# Swapping side chains on a minibinder for a carboxymuconolactone decarboxylase-like protein

The surface this binder covers is mostly helical, rich in histidine, and dotted with aromatic and charged side chains. It belongs to a carboxymuconolactone decarboxylase-like domain-containing protein from Gemmatimonadota. All structures and binding effects described here come from computation, with none measured.

Target sequence: MSASDTGAARRQEPARVATMGSEASSDAMLGALDAPTRALVRLAAIIAASDEATMRAALVKAAAEIPGEWVEELILQSYLFAGFPRTLNAMREWRRASGRKAPKDDPGAHIDAAPQWAADGVETCAAVYGPFYERLRPNIAALHPALDMWMIVDGYGKVLSRPGLDIVRRELCVIAVCAVGRQDRQLHSHLHGALHVGASAQLVEEALDALADLMSPDALAHAQHLWSHVRATQHAT

Starting binder: MYPVKLLPQNKPLYREIRRIVDNIDDRDKAEEEAKKAAREFARKNGKSESEARFLKDLFFNKAEDEKILRQ

Predicted complex (target, then binder):
Amino acid sequence: MSASDTGAARRQEPARVATMGSEASSDAMLGALDAPTRALVRLAAIIAASDEATMRAALVKAAAEIPGEWVEELILQSYLFAGFPRTLNAMREWRRASGRKAPKDDPGAHIDAAPQWAADGVETCAAVYGPFYERLRPNIAALHPALDMWMIVDGYGKVLSRPGLDIVRRELCVIAVCAVGRQDRQLHSHLHGALHVGASAQLVEEALDALADLMSPDALAHAQHLWSHVRATQHAT
Amino acid sequence: MYPVKLLPQNKPLYREIRRIVDNIDDRDKAEEEAKKAAREFARKNGKSESEARFLKDLFFNKAEDEKILRQ
Repeated sequence: MSASDTGAARRQEPARVATMGSEASSDAMLGALDAPTRALVRLAAIIAASDEATMRAALVKAAAEIPGEWVEELILQSYLFAGFPRTLNAMREWRRASGRKAPKDDPGAHIDAAPQWAADGVETCAAVYGPFYERLRPNIAALHPALDMWMIVDGYGKVLSRPGLDIVRRELCVIAVCAVGRQDRQLHSHLHGALHVGASAQLVEEALDALADLMSPDALAHAQHLWSHVRATQHAT
Repeated sequence: MYPVKLLPQNKPLYREIRRIVDNIDDRDKAEEEAKKAAREFARKNGKSESEARFLKDLFFNKAEDEKILRQ
């Protein structure tokens, strides 16, 4: 990989170290929510739903607690769920808090990568939705064909297939945003999606529990009931 | 969206909420009737008010989504 890919380049990240040995893989399957992932999941909710002072404070903490590449990938994906203005503000505060420089270039974002976004989007969306992927596409297209195409190419391809943050952690962050925002349909989908891409039930439950102080009591109860429903209906897929 | 599966014990509530959504065009009226159905179902089955609200939302959304896709 060339040096010009440093912004998008894969570095020796804690996630890579955490999955290097077979013991690390076995620990991941046991599903304990580790401290950096807990902080990342909470940060996702804060970027999406909190005021600017709260977000600033959270990004200062993130600079000390979370691998920087994970934070940057979370901020990038946040526009899908929280909107571009909050994402821009979060990245601005992150640069101030972390001192990390923007990459000089990001080949993964170039328009020349668009055919790869389409291919990656199909693969990643299918992994998240499992056997229901084929039904998803026409259902979204029935709302508007652009939403189907953009979900695949932009959402699952351009953004969610990026390196630097694994799909399990990405799905936990999506769950966090959907839970605090009471996006019931998307929360239901991504609770299933996290399980499909390999999150343990314990990991998902702990991620939801980590949000308790960021949610109204009604939103928390709703998310917990929805999780119980997903567990009760879970089948191997 | 990912399909909502029905637990057997909840199927009667979903069928009632689907009927409400299919037969009442005014969304606010349909939602109010669905709330009443879910509260009664929860009372009969020893479920909390928070679970009643959850089941109403889950099944009302499922029924509405299915109705839109039929159009």

The binder has 71 residues and meets the target with its N-terminal loop and third helix. Every swap is in the binder, and every residue numbered above 71 is the target's. Each variant is built on and compared with the template, the best design so far.

## Variant 1

Q: What does E31Q + I68L do to the starting binder?

A: It gives a predicted gain and becomes the template. Position 31, in helix 2, has no steady target contact as glutamate or glutamine. Position 68, in helix 3, only grazes target L143 before and after. The contacts do not explain the gain.

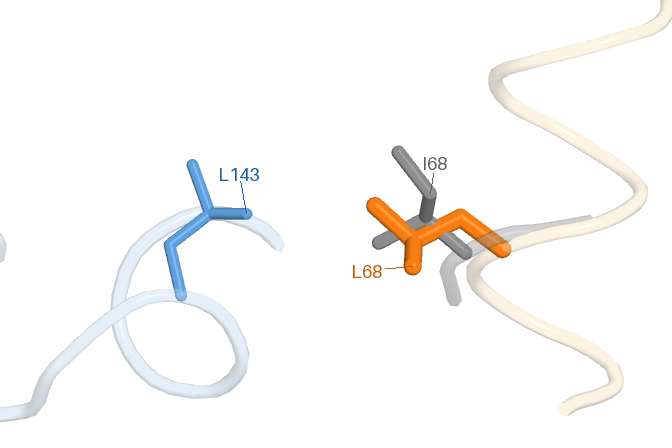
I68L beside target L143, with the old side chain gray, the new one orange and target residues blue. Throughout, dashed lines are the polar contacts of just the one model drawn; some don't hold up in repeat predictions, and the text doesn't count them.

## Variant 2

Q: How does Y2L + S50E + E64A + L69E fare?

A: The predicted loss is large, and the binder has no reliable placement. In the template, loop residue Y2 lies against target Y129, F132, H188, S189, H192 and H196. In helix 3, S50 hydrogen-bonds to H225, E64 brushes R185 and L69 rests on N139. Losing the tyrosine ring is a plausible cause, but the other swaps may contribute.

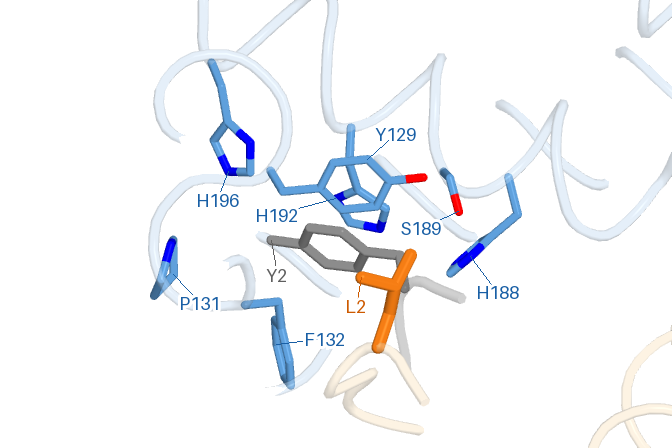
Y2L, overlaid on the template's pose, among target Y129, F132, H188, H192 and H196.

## Variant 3

Q: What follows from L58N, in helix 3?

A: This variant is expected to be a much weaker binder, and its position on the target is uncertain. L58 packs against target H229. Asparagine is similar in size but polar, which suggests that this spot needs a hydrophobic side chain.

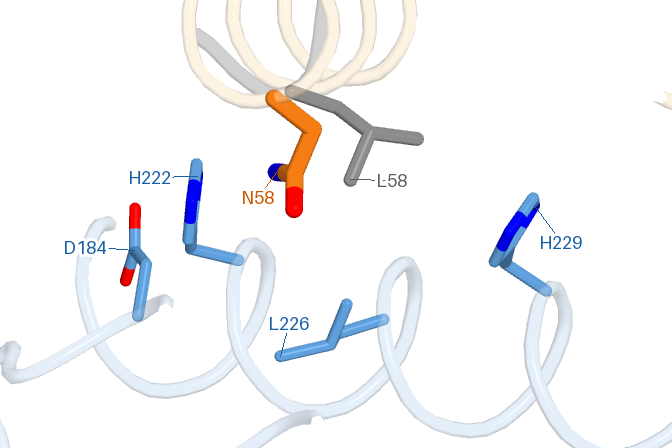
L58N with target D184, H222, L226 and H229.

## Variant 4

Q: What comes of Y2F + K5E + D57N + L69A?

A: A large predicted loss. F2 keeps most of the ring packing but lacks the hydroxyl that bonded to target H196, and it loses H188 too. E5 still touches T233, without the backbone hydrogen bond to H229. N57 gives up the salt bridge to R182, and A69 no longer reaches N139. Any of these could share the cost.

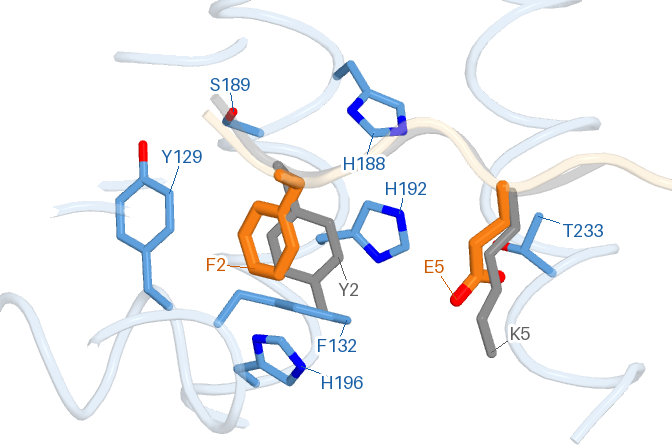
Y2F + K5E with target residues including Y129, F132, H196 and T233.

## Variant 5

Q: How does M1I + L7F + L58V + N61Q compare with the template?

A: It is expected to bind far more weakly, and no dependable complex emerges. In the template, M1 and N61 lie against target R185, L7 against A232 and T233, and L58 against H229. Each swap alters the shape or reach of a packing side chain, so their effects cannot be separated.

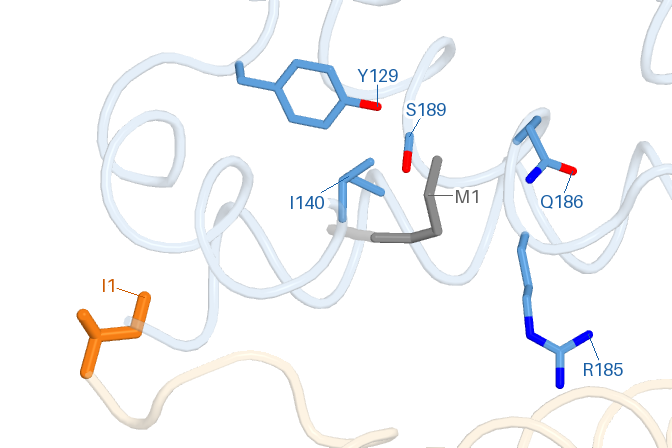
M1I, overlaid on the template's pose, near target Y129, I140, R185, Q186 and S189.

## Variant 6

Q: What is the effect of M1E + L7V + F54I + D65N?

A: The result is a large predicted loss, with the docking left in doubt. M1 and L7 supply loop packing, while F54 in helix 3 covers target H222, H225, L226 and H229. D65 forms a salt bridge with R185 that neutral asparagine cannot make. No single swap can be blamed.

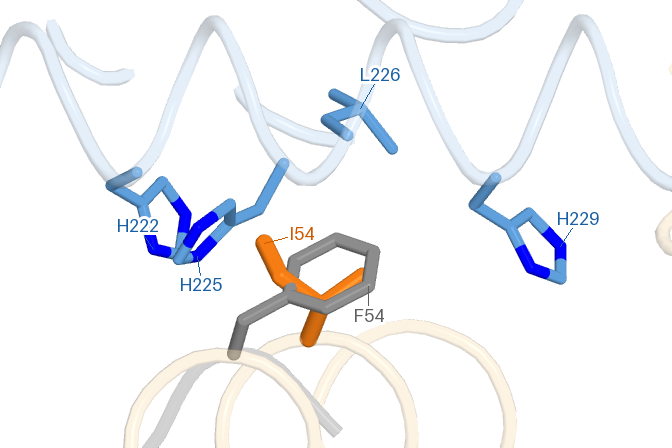
F54I with target H222, H225, L226 and H229.

## Variant 7

Q: Where does Y2F + F54L + D57S + L68K lead?

A: To a much weaker predicted binder that cannot be placed with confidence. The swaps remove the hydroxyl that bonds to target H196, the ring lying on H222 and H225, and the charge paired with R182. They also put a lysine where L68 grazed hydrophobic L143. Y2F recurs from variant 4, again with other swaps, so it is only a suspect.

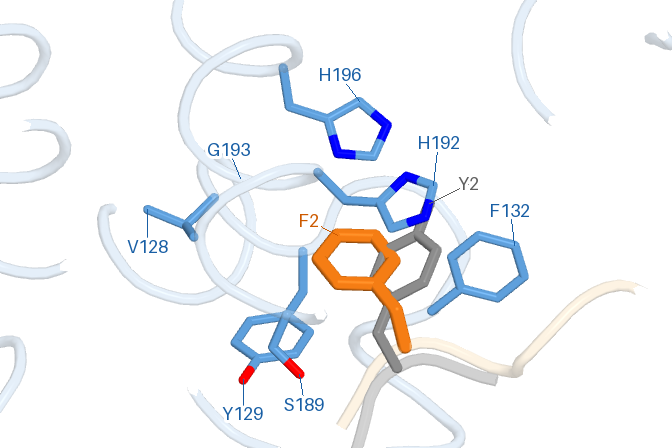
Y2F among target Y129, F132, S189, H192 and H196.

## Variant 8

Q: What happens with E51Y + L68I?

A: Predicted binding is essentially unchanged, and the template stays. Y51 leans on target H225 as the glutamate did, I68 still only skims L143, and binder E64 picks up a salt bridge to R185. Both helix 3 positions appear tolerant, unless the swaps offset each other.

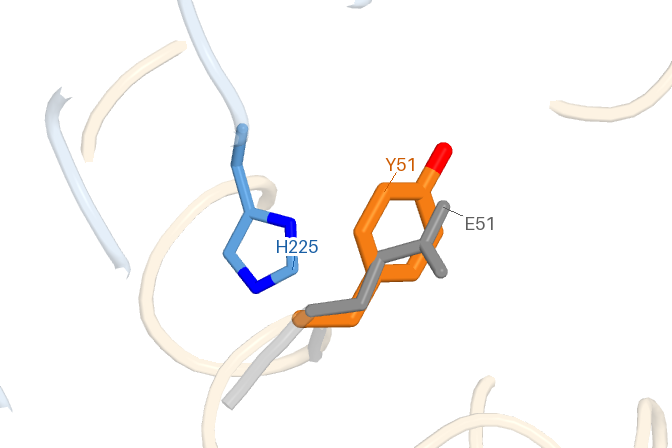
E51Y beside target H225.

## Variant 9

Q: What does M1T do at the tip of the loop?

A: It brings a predicted loss. Threonine packs against target R185 just as methionine does, so the contacts alone give no reason. Methionine's longer, flexible side chain may fit the space better.

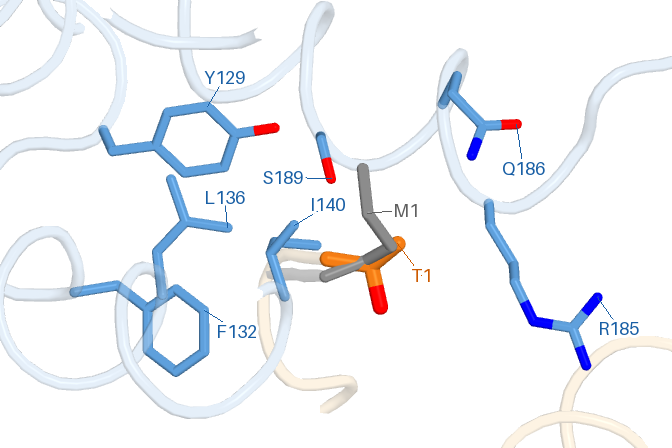
M1T near target Y129, F132, I140, R185 and Q186.

## Variant 10

Q: How does the binder respond to Y2E?

A: It is expected to be a weaker binder. E2 retains the backbone hydrogen bonds to target H188 and S189 and still touches F132 and H192. It loses the packing on Y129 and H196 and the hydrogen bond to H196. This aromatic patch probably favors a ring long enough to bring a hydroxyl to H196.

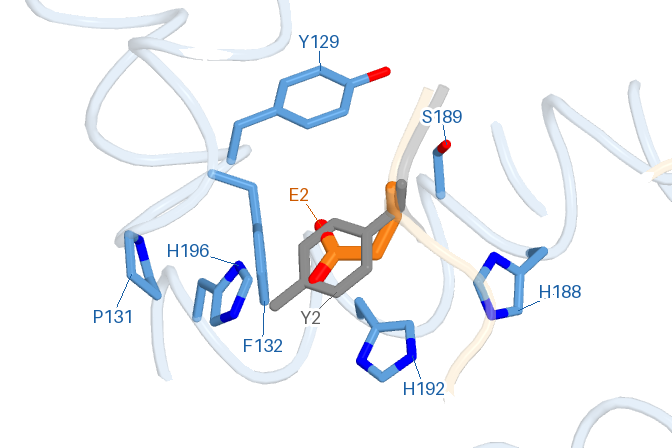
Y2E among target Y129, F132, H188, S189, H192 and H196.

## Variant 11

Q: What results from V4N + D65Q?

A: A large loss is predicted, with no trustworthy binding arrangement. Loop residue V4 only lightly meets target H188 and H229, while D65 packs and pairs its charge with R185. Variant 6 also neutralizes position 65, which hints that the salt bridge matters, but neither variant isolates it.

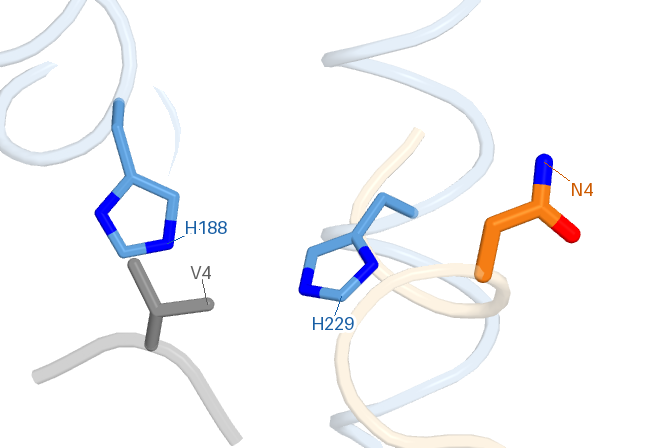
V4N, overlaid on the template's pose, near target H188 and H229.

## Variant 12

Q: What does N10E, in helix 1, change?

A: This variant is expected to be a stronger binder and takes over as the template. N10 has no steady target contact, whereas E10 hydrogen-bonds to target H229 and packs against it. Glutamate's extra length and carboxylate likely let it reach the histidine. Binder V4 also settles onto H188, while K5 gives up its backbone bond to H229.

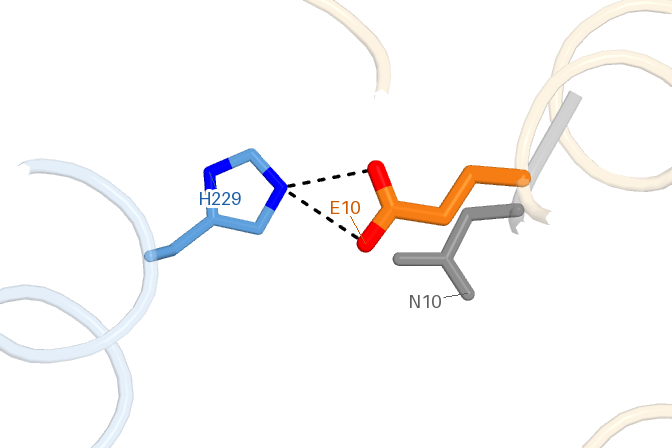
N10E beside target H229.

## Variant 13

Q: How does N61P, in helix 3, turn out?

A: The swap causes a large predicted loss. N61 packs against target R185, which P61 hardly reaches, and binder D57 moves off H222 and away from D184. Proline lacks the backbone NH that a helix relies on, so it probably distorts this binding helix.

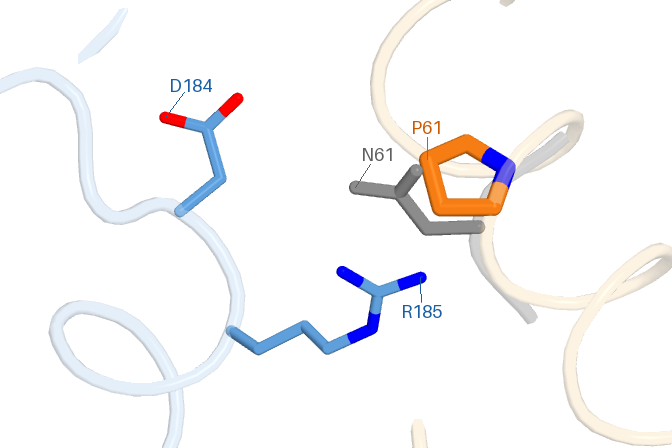
N61P near target D184 and R185.

## Variant 14

Q: What is the outcome of R15E + K35R + F54A + D57S?

A: It is a predicted gain, and all four swaps pass into the template. Positions 15 and 35, in helices 1 and 2, have no steady target contact before or after. A54 keeps only target H225 from the phenylalanine's broad footprint. S57 trades the R182 salt bridge and H222 packing for a hydrogen bond to D184, removing a close approach of two negative charges.

Target H188 also changes partners: binder M1 and L58 now pack on it and P3 makes a backbone hydrogen bond, while Y2 stops packing there. Smaller side chains may let the binder sit better, though no swap earns the credit alone. D57S also appears in variant 7, so it is no guarantee of a gain.

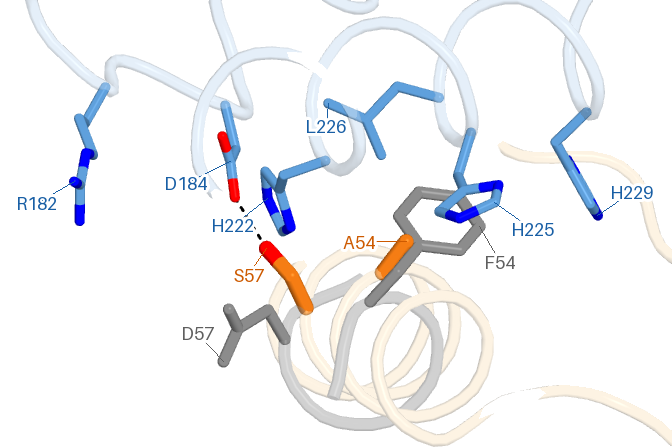
F54A + D57S with target R182, D184, H222, H225, L226 and H229.

## Variant 15

Q: What does E10D + L55V + E64R + L69M bring?

A: Much weaker binding is expected. The shorter D10 loses the hydrogen bond to target H229, which position 55 only grazes as either leucine or valine. R64 replaces a salt bridge to R185 with a like charge and no steady contact, and M69 shifts from N139 to A142. Binder N61 loses a hydrogen bond to R185, and M1 and P3 lose their contacts with H188. New contacts from Y2, K5 and A54 apparently do not compensate.

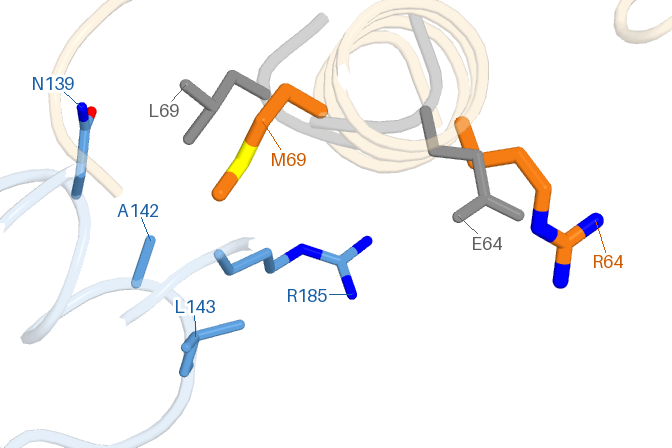
L69M + E64R with target N139, A142, L143 and R185.

## Variant 16

Q: What happens when E10P + S57A is introduced?

A: The predicted loss is large, and the binder finds no convincing seat. Neither new side chain can make the hydrogen bond of its predecessor, E10 to target H229 or S57 to D184. Proline may also disturb helix 1.

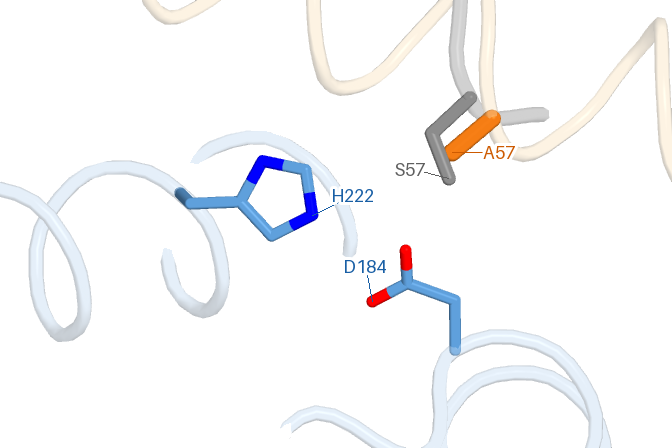
S57A near target D184 and H222.

## Variant 17

Q: How does V4E + E64D perform?

A: It is expected to be a far weaker binder. V4 packs on target H188, while E4 adds packing on H229 and T233 and hydrogen bonds to H188, H192 and H229. D64 keeps the salt bridge to R185. Binder Y2 and E10 gain packing, but P3 loses its backbone bond to H188.

These mostly richer contacts do not explain the loss. One possibility is that burying a carboxylate costs more than its hydrogen bonds repay.

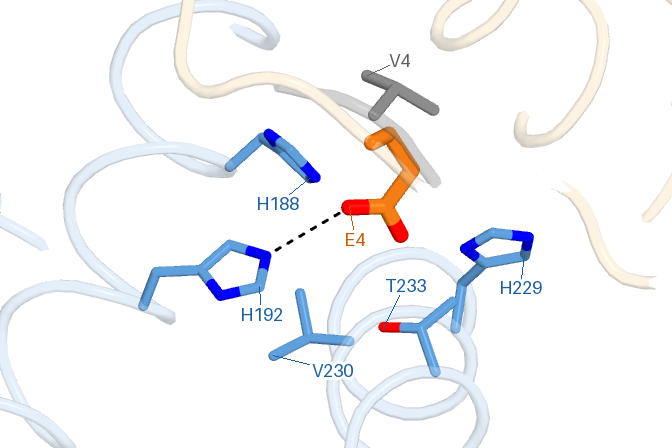
V4E among target H188, H192, H229, V230 and T233.

## Variant 18

Q: What is the result of E10Q + A54L?

A: The pair yields a predicted loss. Q10 still hydrogen-bonds to target H229, though without a charge, and L54 extends its packing from H225 to H222 and L226. Binder M1, P3 and V4 lose their H188 contacts, while Y2 packs there again and M1 and K5 gain backbone bonds to S189 and H229. This partly reverses the shift in variant 14, suggesting that bulk at 54 affects how the loop sits, but E10Q could also be responsible.

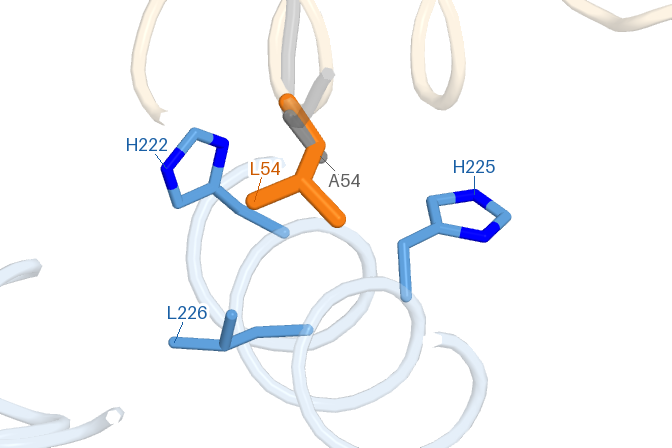
A54L with target H222, H225 and L226.

## The final design

Variant 14 is the best overall. It carries N10E + R15E + E31Q + K35R + F54A + D57S + I68L and is expected to be a much stronger binder than the starting design, with a confidently modelled interface.

Final binder: MYPVKLLPQEKPLYEEIRRIVDNIDDRDKAQEEARKAAREFARKNGKSESEARALKSLFFNKAEDEKLLRQ

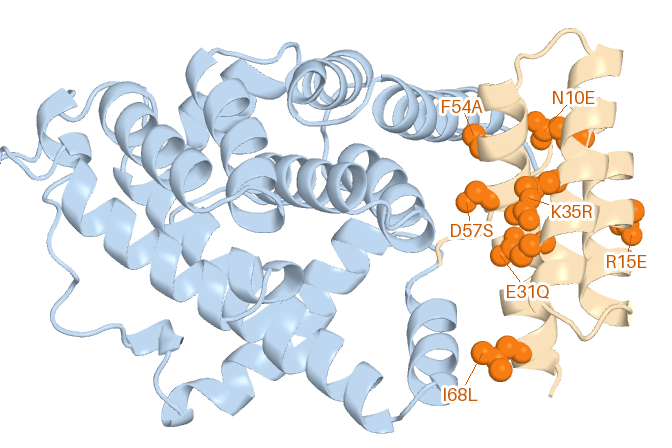
The final complex, with the target pale blue, the binder pale orange and side chains that differ from the start as orange spheres.

## What this target wants

The predictions favor a binder loop spread across the target's aromatic and histidine patch. Single swaps support methionine at 1 and tyrosine at 2, whose ring meets Y129 and F132 and whose hydroxyl reaches H196. Around target H229, they support glutamate at 10 and hydrophobic leucine at 58. Position 61 should preserve the helix, and asparagine there also bonds to R185.

Evidence from combined swaps is less certain. It favors a small residue at 54, serine at 57 facing target D184, valine at 4 against H188, and acidic residues at 64 and 65 beside R185. Positions 51 and 68 look more forgiving.

The predictions argue against proline at 61, a polar residue at 58 and loss of the ring at 2, and more tentatively against glutamate at 4 or a positive charge facing R185. Extra contacts alone do not ensure stronger predicted binding.